Mutating a nanobody against a Caballeronia choica RNA-binding protein

A tryptophan sits on one strand of this binding site, with aliphatic residues on other strands and charged residues scattered across both strands and loops. The target was an RNA-binding protein from Caballeronia choica, possibly a single domain of it, and the binder was a 125-residue nanobody. All structures and binding changes described here are computational predictions, not observations.

Target sequence: MADLWMGNVEPGTTDEEIKEFLIKYGFPPFDAIEHIEGDGSRPAVLLTFAGVGPEALRHLQPRVHDMFWKNHKINVQVMKDRSE

Starting nanobody: QVQLQESGGGLVQAGGSLRLSCAASGRHFRYLSMGWFRQAPGKEREFVAAIEWSEGTTKYVDSVKGRFTISRDNSKNTVYLEMNSLKPEDTAVYYCGAKWPDGDPVTGPSGIDYWGQGTQVTVSS

This is the structural model for those sequences.
């Protein structure tokens, strides 16, 4: 199980659009999604992947980090293991 | 979503020490980068110290290097500022700030998602 942070996502982007985008770049489908507003200027999602560890996500993360998607440069970070 | 509460301020003589605490409520504290800031009367809020979420990297404003230490305890959802060798120039309201990952380190008040209410530190001669 591992978490991925995806920040600066275009407002109004659907959960399915996010899932399809990540699958296109080699990610497995995420199992859960939480929306994080912060101060409202940089909406983010926290994604949970039940079937993989952080190392798998670290291998995939460079494929999408700093990519322009839906008119925004997205910020993608592999979060620490939940067991920590 | 996240609430921050500072404590530990007070009146201290020059050369003395104080330890500030910032307790966070809410989820995912370990993903927040944390900072301490201060605001003296008539001045703007300025950066003091930060500790990043990912590797725990710390930064300090030059005027406090060697005197102040920032640390965090993720099991207690708390960040600390240990202040030693205090000077009258350190007198200010001290604020805790937090932000979610955005690719930039904490270096100033810009980009902070959540603020505490502040705690007064007064250093007398």
């Amino acid at each position: 199980m591992a978490d991925l942070w995806m920040g600066n996502v275009e407002p109004g982007t659907t959960d399915e659009e996010i899932k399809e985008f990540l699958i296109k770049y080699g990610f497995p489908p995420f199992d859960a999604i939480e929306h994080i507003e912060g101060d409202g200027s940089r909406p983010a999602v926290l994604l949970t992947f039940a079937g993989v560890g952080p190392e798998a996500l670290r291998h995939l993360q460079p494929r999408v980090h700093d990519m322009f998607w839906k008119n925004h440069k997205i910020n993608v970070q592999v979060m620490k293991d939940r067991s920590e | 979503q996240v609430q921050l509460q500072e404590s530990g301020g007070g009146l201290v003589q020059a050369g003395g020490s104080l330890r500030l605490s910032c307790a966070a409520s809410g989820r995912h504290f370990r993903y927040l980068s944390m900072g301490w800031f201060r605001q003296a009367p008539g001045k703007e809020r300025e950066f003091v110290a930060a500790i990043e979420w990912s590797e725990g990297t710390t930064k300090y404003v030059d005027s406090v290097k060697g005197r102040f230490t920032i640390s965090r305890d993720n099991s207690k959802n708390t960040v600390y500022l240990e202040m030693n060798s205090l000077k009258p120039e350190d007198t200010a309201v001290y604020y805790c700030g937090a932000k979610w990952p955005d690719g930039d380190p904490v270096t100033g008040p810009s980009g902070i998602d959540y603020w505490g209410q502040g705690t007064q530190v007064t250093v007398s001669s």

Numbering is sequential along each chain, without an antibody numbering scheme. At the start, the nanobody's CDR1 loop met target Asp3, Glu34 and Leu46, CDR2 lay against Gln77, Met79 and Lys80, and CDR3 reached from Trp5 and Ile36 to the loop bearing Arg42. Every mutation was made in the binder, and each mutant was compared with the parent sequence, meaning the best design up to that point.

1. P101A changed a CDR3 proline that packed on target Trp5 and hydrogen-bonded to it through the backbone. The mutant was predicted to bind far more weakly and was discarded. Alanine kept the hydrogen bond but not the packing, and binder Asp113 lost its hydrogen bond to the backbone of target Asp39. Proline probably both covered the indole and stiffened the loop.

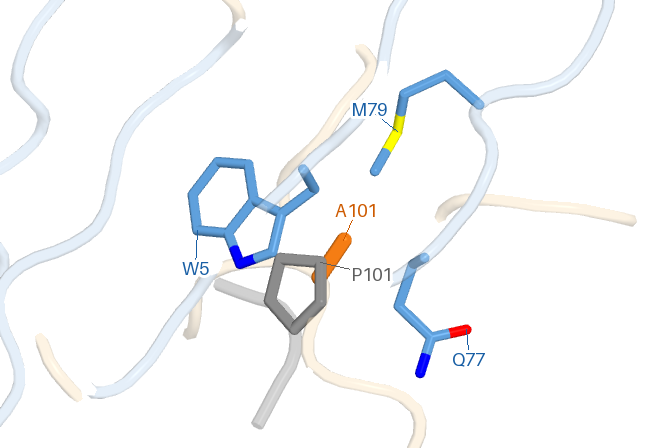
P101A beside target Trp5, Gln77 and Met79, with the old side chain gray, the new one orange and target residues blue. Dashes in these pictures mark polar contacts in a single prediction; the text follows the consensus of the predictions, so the two can differ.

2. G103Y + I112Y replaced two CDR3 residues that only grazed target Asn75 and Asp39, respectively. Predicted affinity rose, and this mutant became the parent sequence. Tyr103 packed against target His65, Asp66, Lys73 and Asn75 and hydrogen-bonded to Asp66 and the Ile74 backbone, whereas Tyr112 remained peripheral. Binder Arg30 also ceased to crowd the like-charged target Arg82. The contacts point toward Tyr103, but neither mutation was tested alone.

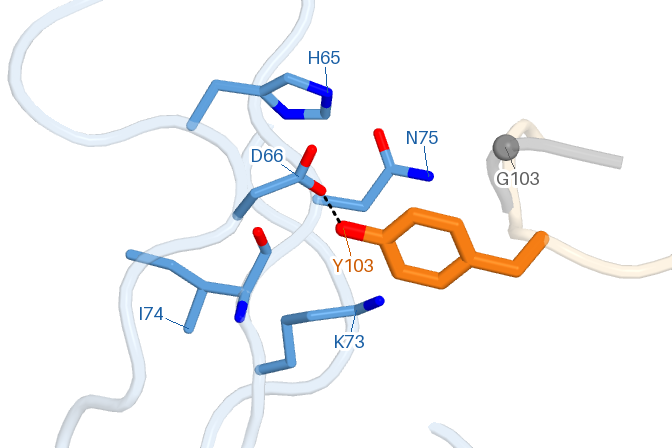
G103Y with target His65, Asp66, Lys73, Ile74 and Asn75.

3. R27N removed the CDR1 arginine that formed a salt bridge with target Glu34. It greatly impaired modelled binding and was dropped. Asparagine found no lasting partner, while binder His28 lost its packing on target Leu46 and Asp113 left target Gly38 and Asp39. A short, neutral amide apparently could not replace a long, positive side chain.

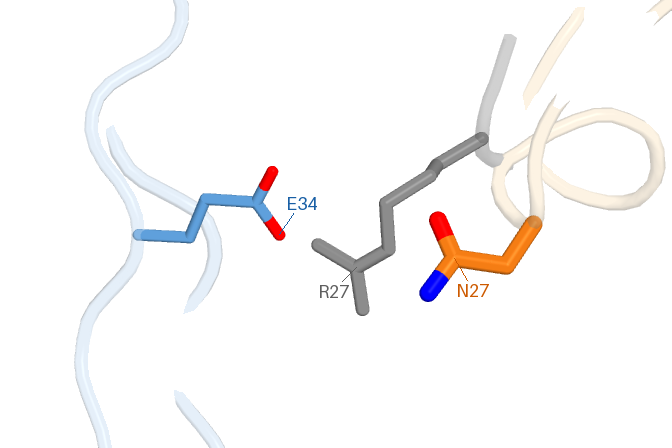
R27N with target Glu34.

4. Y114T altered a CDR3 tyrosine that rested on target Gly38. The computed verdict was a poorer binder, so tyrosine stayed. Threonine made no stable contact, and the Asp113 hydrogen bond to target Asp39 disappeared. Glycine leaves backbone exposed for a flat ring to cover, and threonine was probably too short to do so.

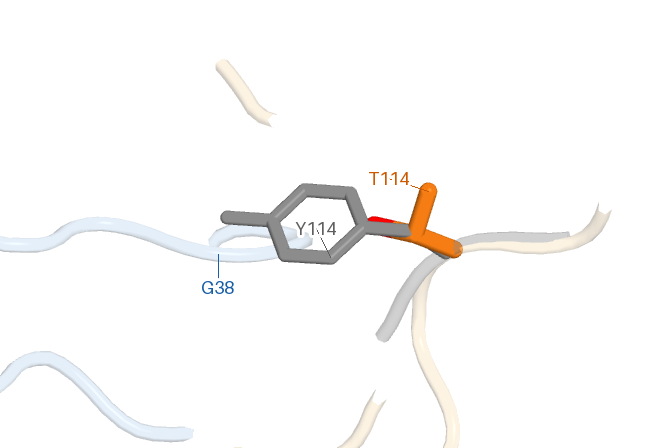
Y114T with target Gly38.

5. R30S shortened a CDR1 residue that just brushed target Lys80 and Asp81. The mutant was predicted to bind more tightly and became the parent sequence. Serine held no steady contact, and binder Tyr103 lost its packing on target His65, so added contacts were not the explanation. Removing bulk and positive charge near target Lys80 and Arg82 may have helped.

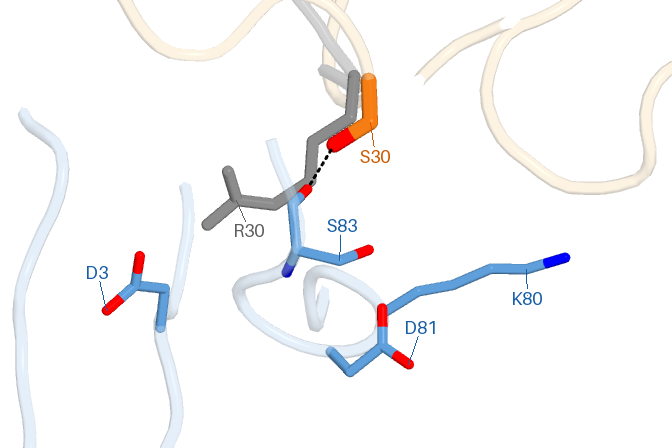
R30S with target Asp3, Lys80, Asp81 and Ser83.

6. Y114W enlarged the ring lying on target Gly38. Predicted affinity fell sharply, and the mutation was rejected. Tryptophan still packed on the glycine, but binder Asp113 again lost its hydrogen bond to target Asp39. Covering the glycine was evidently not enough, and the larger ring may have displaced its neighbor.

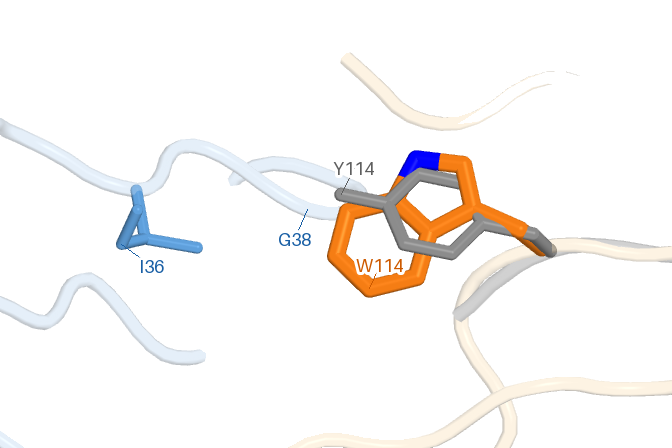
Y114W with target Ile36 and Gly38.

7. S110R replaced a CDR3 serine at the fringe of target Arg42. It made essentially no difference to modelled binding and was not kept. Arginine was just as marginal a contact, suggesting room for its charge to stay clear of the target's.

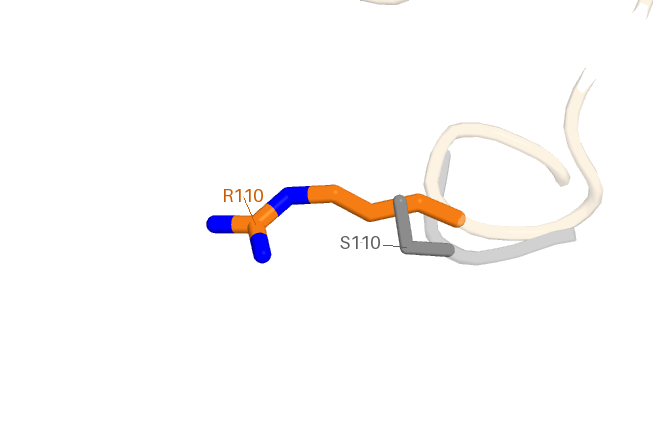
S110R, with no target residue near enough to be drawn.

8. F29H changed a CDR1 phenylalanine that had no persistent target contact. The model returned a much poorer binder, and phenylalanine was retained. Histidine grazed target Arg82, which also gained contacts with binder Ser30 and Arg72, while in CDR3, Gly111 and Asp113 lost hydrogen bonds to target Arg42 and Asp39. Such scattered effects suggest that phenylalanine supported the loop from within.

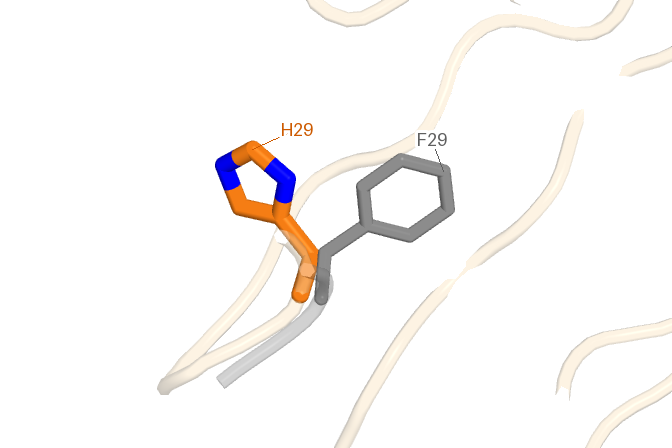
F29H, with no target residue in drawing range.

9. W53I replaced the CDR2 tryptophan that packed on target Gln77 and Met79. Weaker binding was predicted, and the parent sequence stood. Isoleucine kept neither contact, although binder Ser30 gained a hydrogen bond to the backbone of target Asp81 and binder Glu55 settled against Lys80. Hydrophobicity alone seemed insufficient without the breadth of the indole.

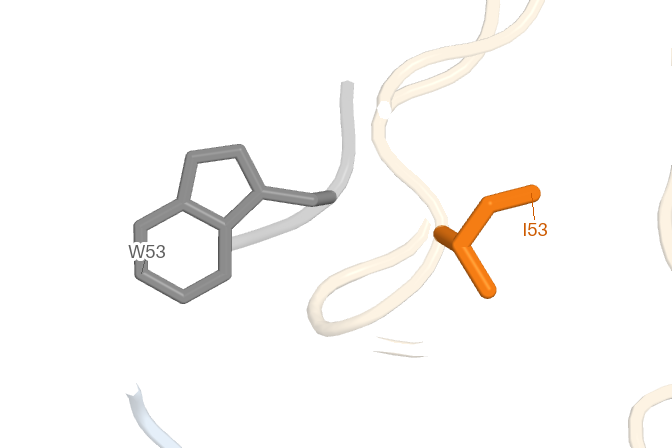
W53I, with the old binder laid onto the new pose and no target residue close enough to be drawn.

10. D102E + Y114W lengthened the CDR3 aspartate that formed a salt bridge with target Arg42 and enlarged the ring on target Gly38. Predicted affinity dropped steeply, and both mutations were discarded. The complex could not be modelled reliably. Because Y114W had been very damaging alone, the effect of glutamate remained unknown.

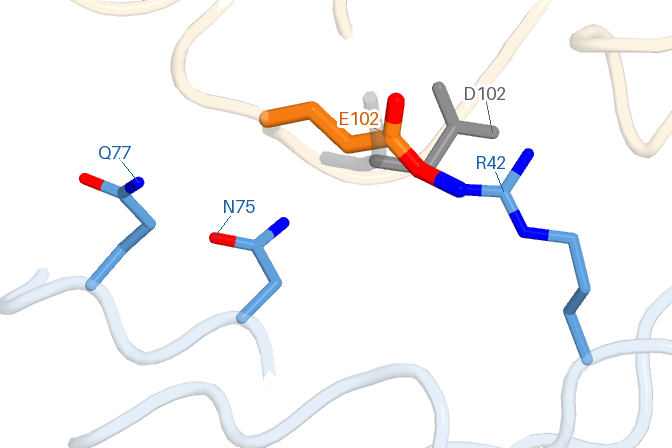
D102E with target Arg42, Asn75 and Gln77.

11. S30Y put a large ring in place of a CDR1 serine with no regular target partner. It severely impaired modelled binding and was set aside. Tyrosine did pack on target Arg82, so the contacts alone did not explain the loss. Since serine also outperformed arginine, this position probably favored a small side chain.

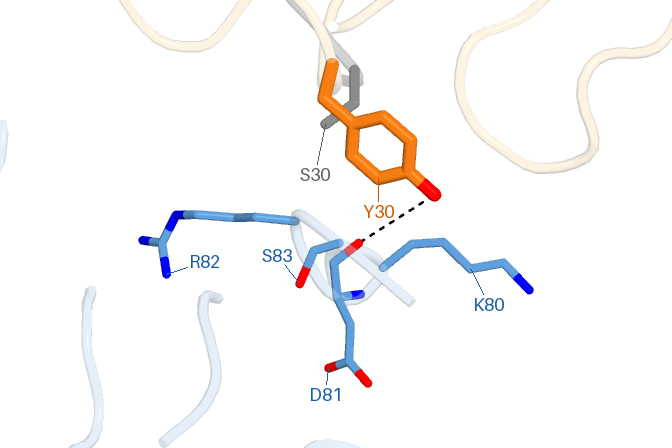
S30Y with target Lys80, Asp81, Arg82 and Ser83.

12. G111D added an acidic side chain to a CDR3 glycine whose backbone hydrogen-bonded to target Arg42. The computed result was an inferior binder, and glycine stayed. Aspartate lost that bond and formed no salt bridge, although binder Tyr103 regained target His65. The loop may have needed a backbone shape that glycine adopts more easily.

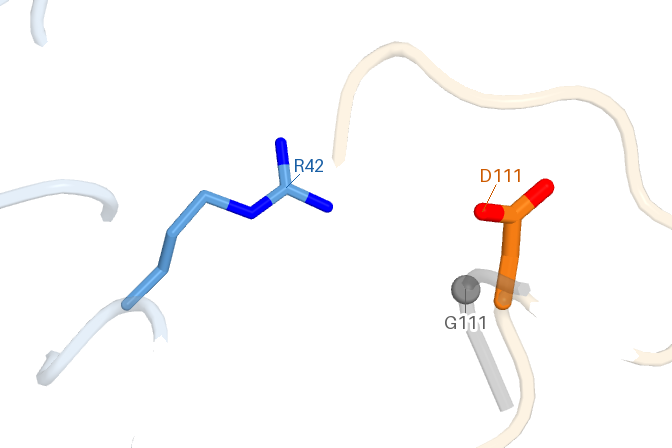
G111D with target Arg42.

13. S54A removed the hydroxyl from a CDR2 residue with a backbone hydrogen bond to target Lys80. Mutant and parent sequence were predicted to bind about equally, so serine remained. Alanine only skimmed Lys80, and target Arg42 lost its hydrogen bond with binder Gly111 and its salt bridge with Asp113. These interactions apparently contributed little on balance.

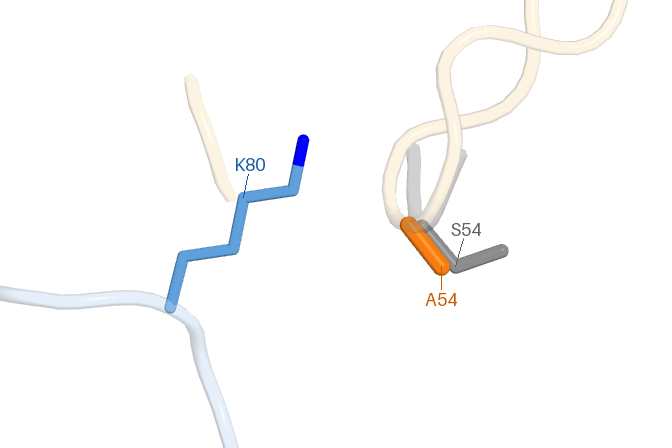
S54A with target Lys80.

14. D102N neutralized the CDR3 aspartate paired with target Arg42. Predicted affinity increased, and the mutant became the parent sequence. Asparagine packed against the arginine without a salt bridge. The contacts did not explain the gain, but an amide costs less to strip of water than a carboxylate, which may have outweighed the lost attraction.

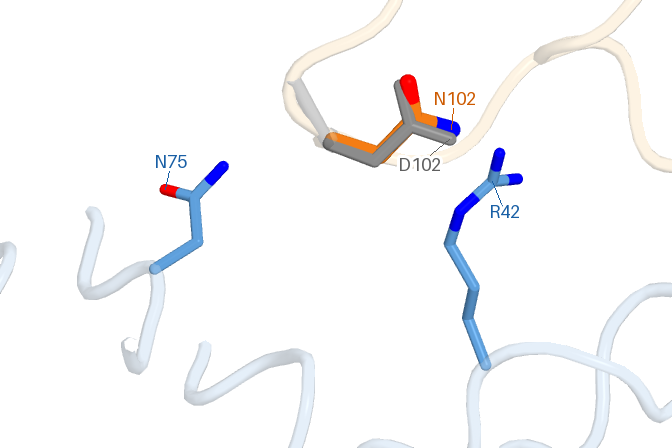
D102N with target Arg42 and Asn75.

15. Y114R exchanged the ring on target Gly38 for a flexible, positive side chain. It impaired modelled binding and was not adopted. Arginine found no stable contact despite the acidic residues in that target loop, and the Asp113 hydrogen bond to target Asp39 vanished. All the substitutions here shared that loss, suggesting that tyrosine helped position Asp113.

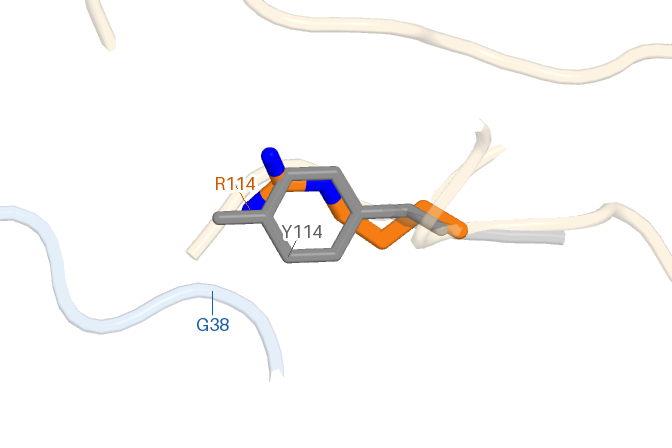
Y114R with target Gly38.

16. H28N replaced a CDR1 histidine that hydrogen-bonded to target Glu34 and packed on Leu46. The computed verdict was a far poorer binder, and histidine was kept. Asparagine scarcely reached either residue, and binder Asp113 came away from target Gly38 and Asp39. The imidazole probably supplied both the reach and the flat surface that the amide lacked.

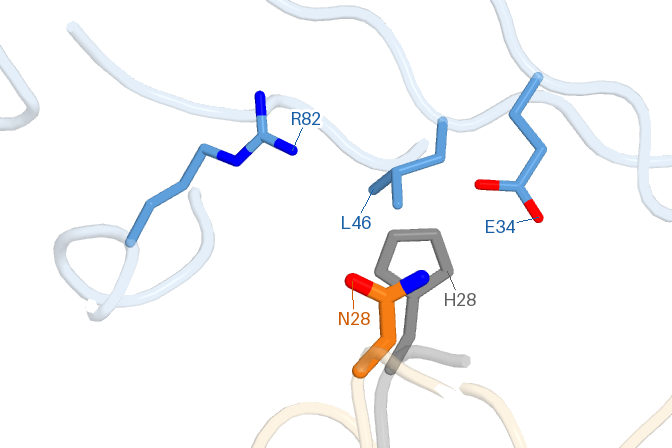
H28N with target Glu34, Leu46 and Arg82.

17. K99A + V106I changed two CDR3 residues, neither in steady contact with the target. Binding was predicted to be about the same, and the pair was not carried forward. Both replacements also stayed off the interface, consistent with tolerant positions, although opposing effects could have cancelled.

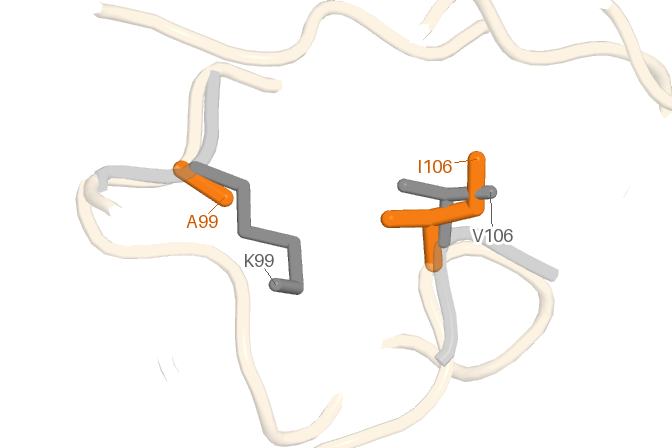
K99A + V106I, with no target residue close enough to appear.

18. E55L made a hydrophobic residue of a CDR2 glutamate that lightly touched target Lys80. Predicted affinity was roughly level, and glutamate remained. Leucine made no lasting contact, suggesting that the loose pairing of opposite charges had been worth little.

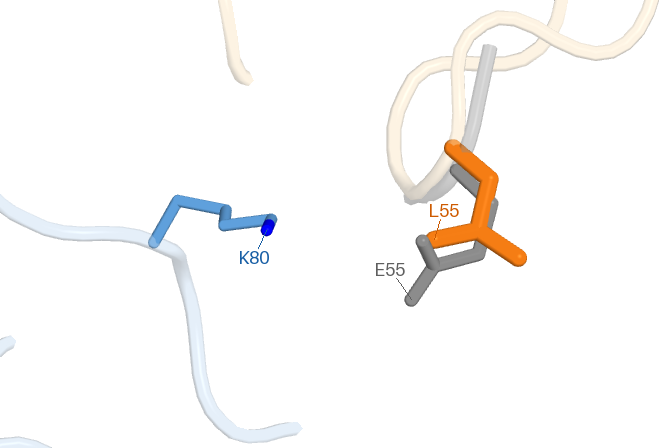
E55L with target Lys80.

19. Y31E replaced the CDR1 tyrosine that hydrogen-bonded to target Asp3 and packed on Asp3, Leu46 and Met79. It greatly impaired modelled binding and was rejected. No trustworthy pose emerged. Glutamate would probably have left the hydrophobic patch uncovered while bringing negative charge toward Asp3.

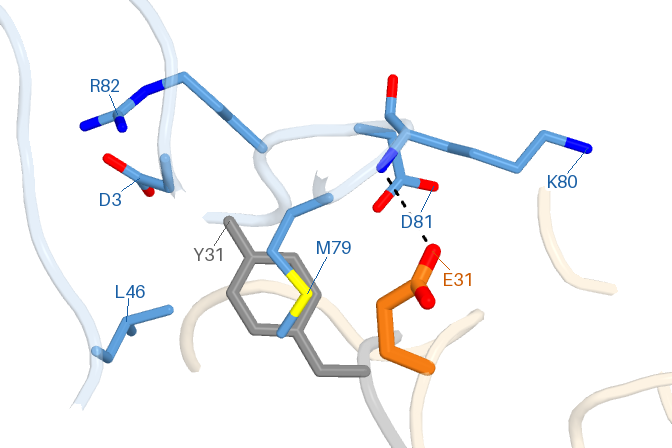
Y31E with target Asp3, Leu46, Met79, Lys80, Asp81 and Arg82.

The best design was mutant 14, carrying R30S + D102N + G103Y + I112Y. It was predicted to bind far better than the starting nanobody, and its interface was modelled with confidence.

Final sequence: QVQLQESGGGLVQAGGSLRLSCAASGRHFSYLSMGWFRQAPGKEREFVAAIEWSEGTTKYVDSVKGRFTISRDNSKNTVYLEMNSLKPEDTAVYYCGAKWPNYDPVTGPSGYDYWGQGTQVTVSS

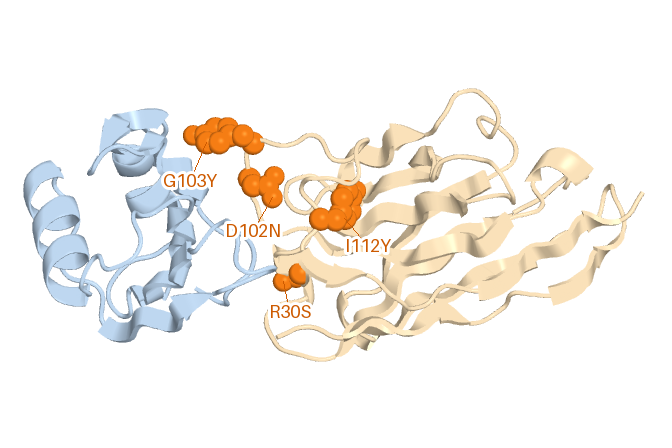
The final complex, with the target pale blue, the binder pale orange and side chains that differ from the start shown as orange spheres.

The predictions favored a binder that covered this target's strands with rings: Tyr31 on target Asp3, Leu46 and Met79, Trp53 on Gln77 and Met79, and Pro101 on Trp5. Binder Trp100 also lay on Trp5 and Ile36, though it was never varied. Target Glu34 was best served by a long positive residue and a hydrogen-bonding ring, Arg27 and His28. Binder Tyr103 extended the interface toward target Asp66 and Asn75, with the caveat that it arrived together with Tyr112.

Along the target's loops, the predictions favored a small residue at binder position 30, a neutral amide at 102 against target Arg42, glycine at 111, and tyrosine at 114 to cover target Gly38 and perhaps steady Asp113 against the Asp39 backbone. They argued against shrinking the contact rings, placing an acid at 31, adding bulk at 30 or 114, and replacing Phe29 with a more polar ring, even though it made no steady contact with the target.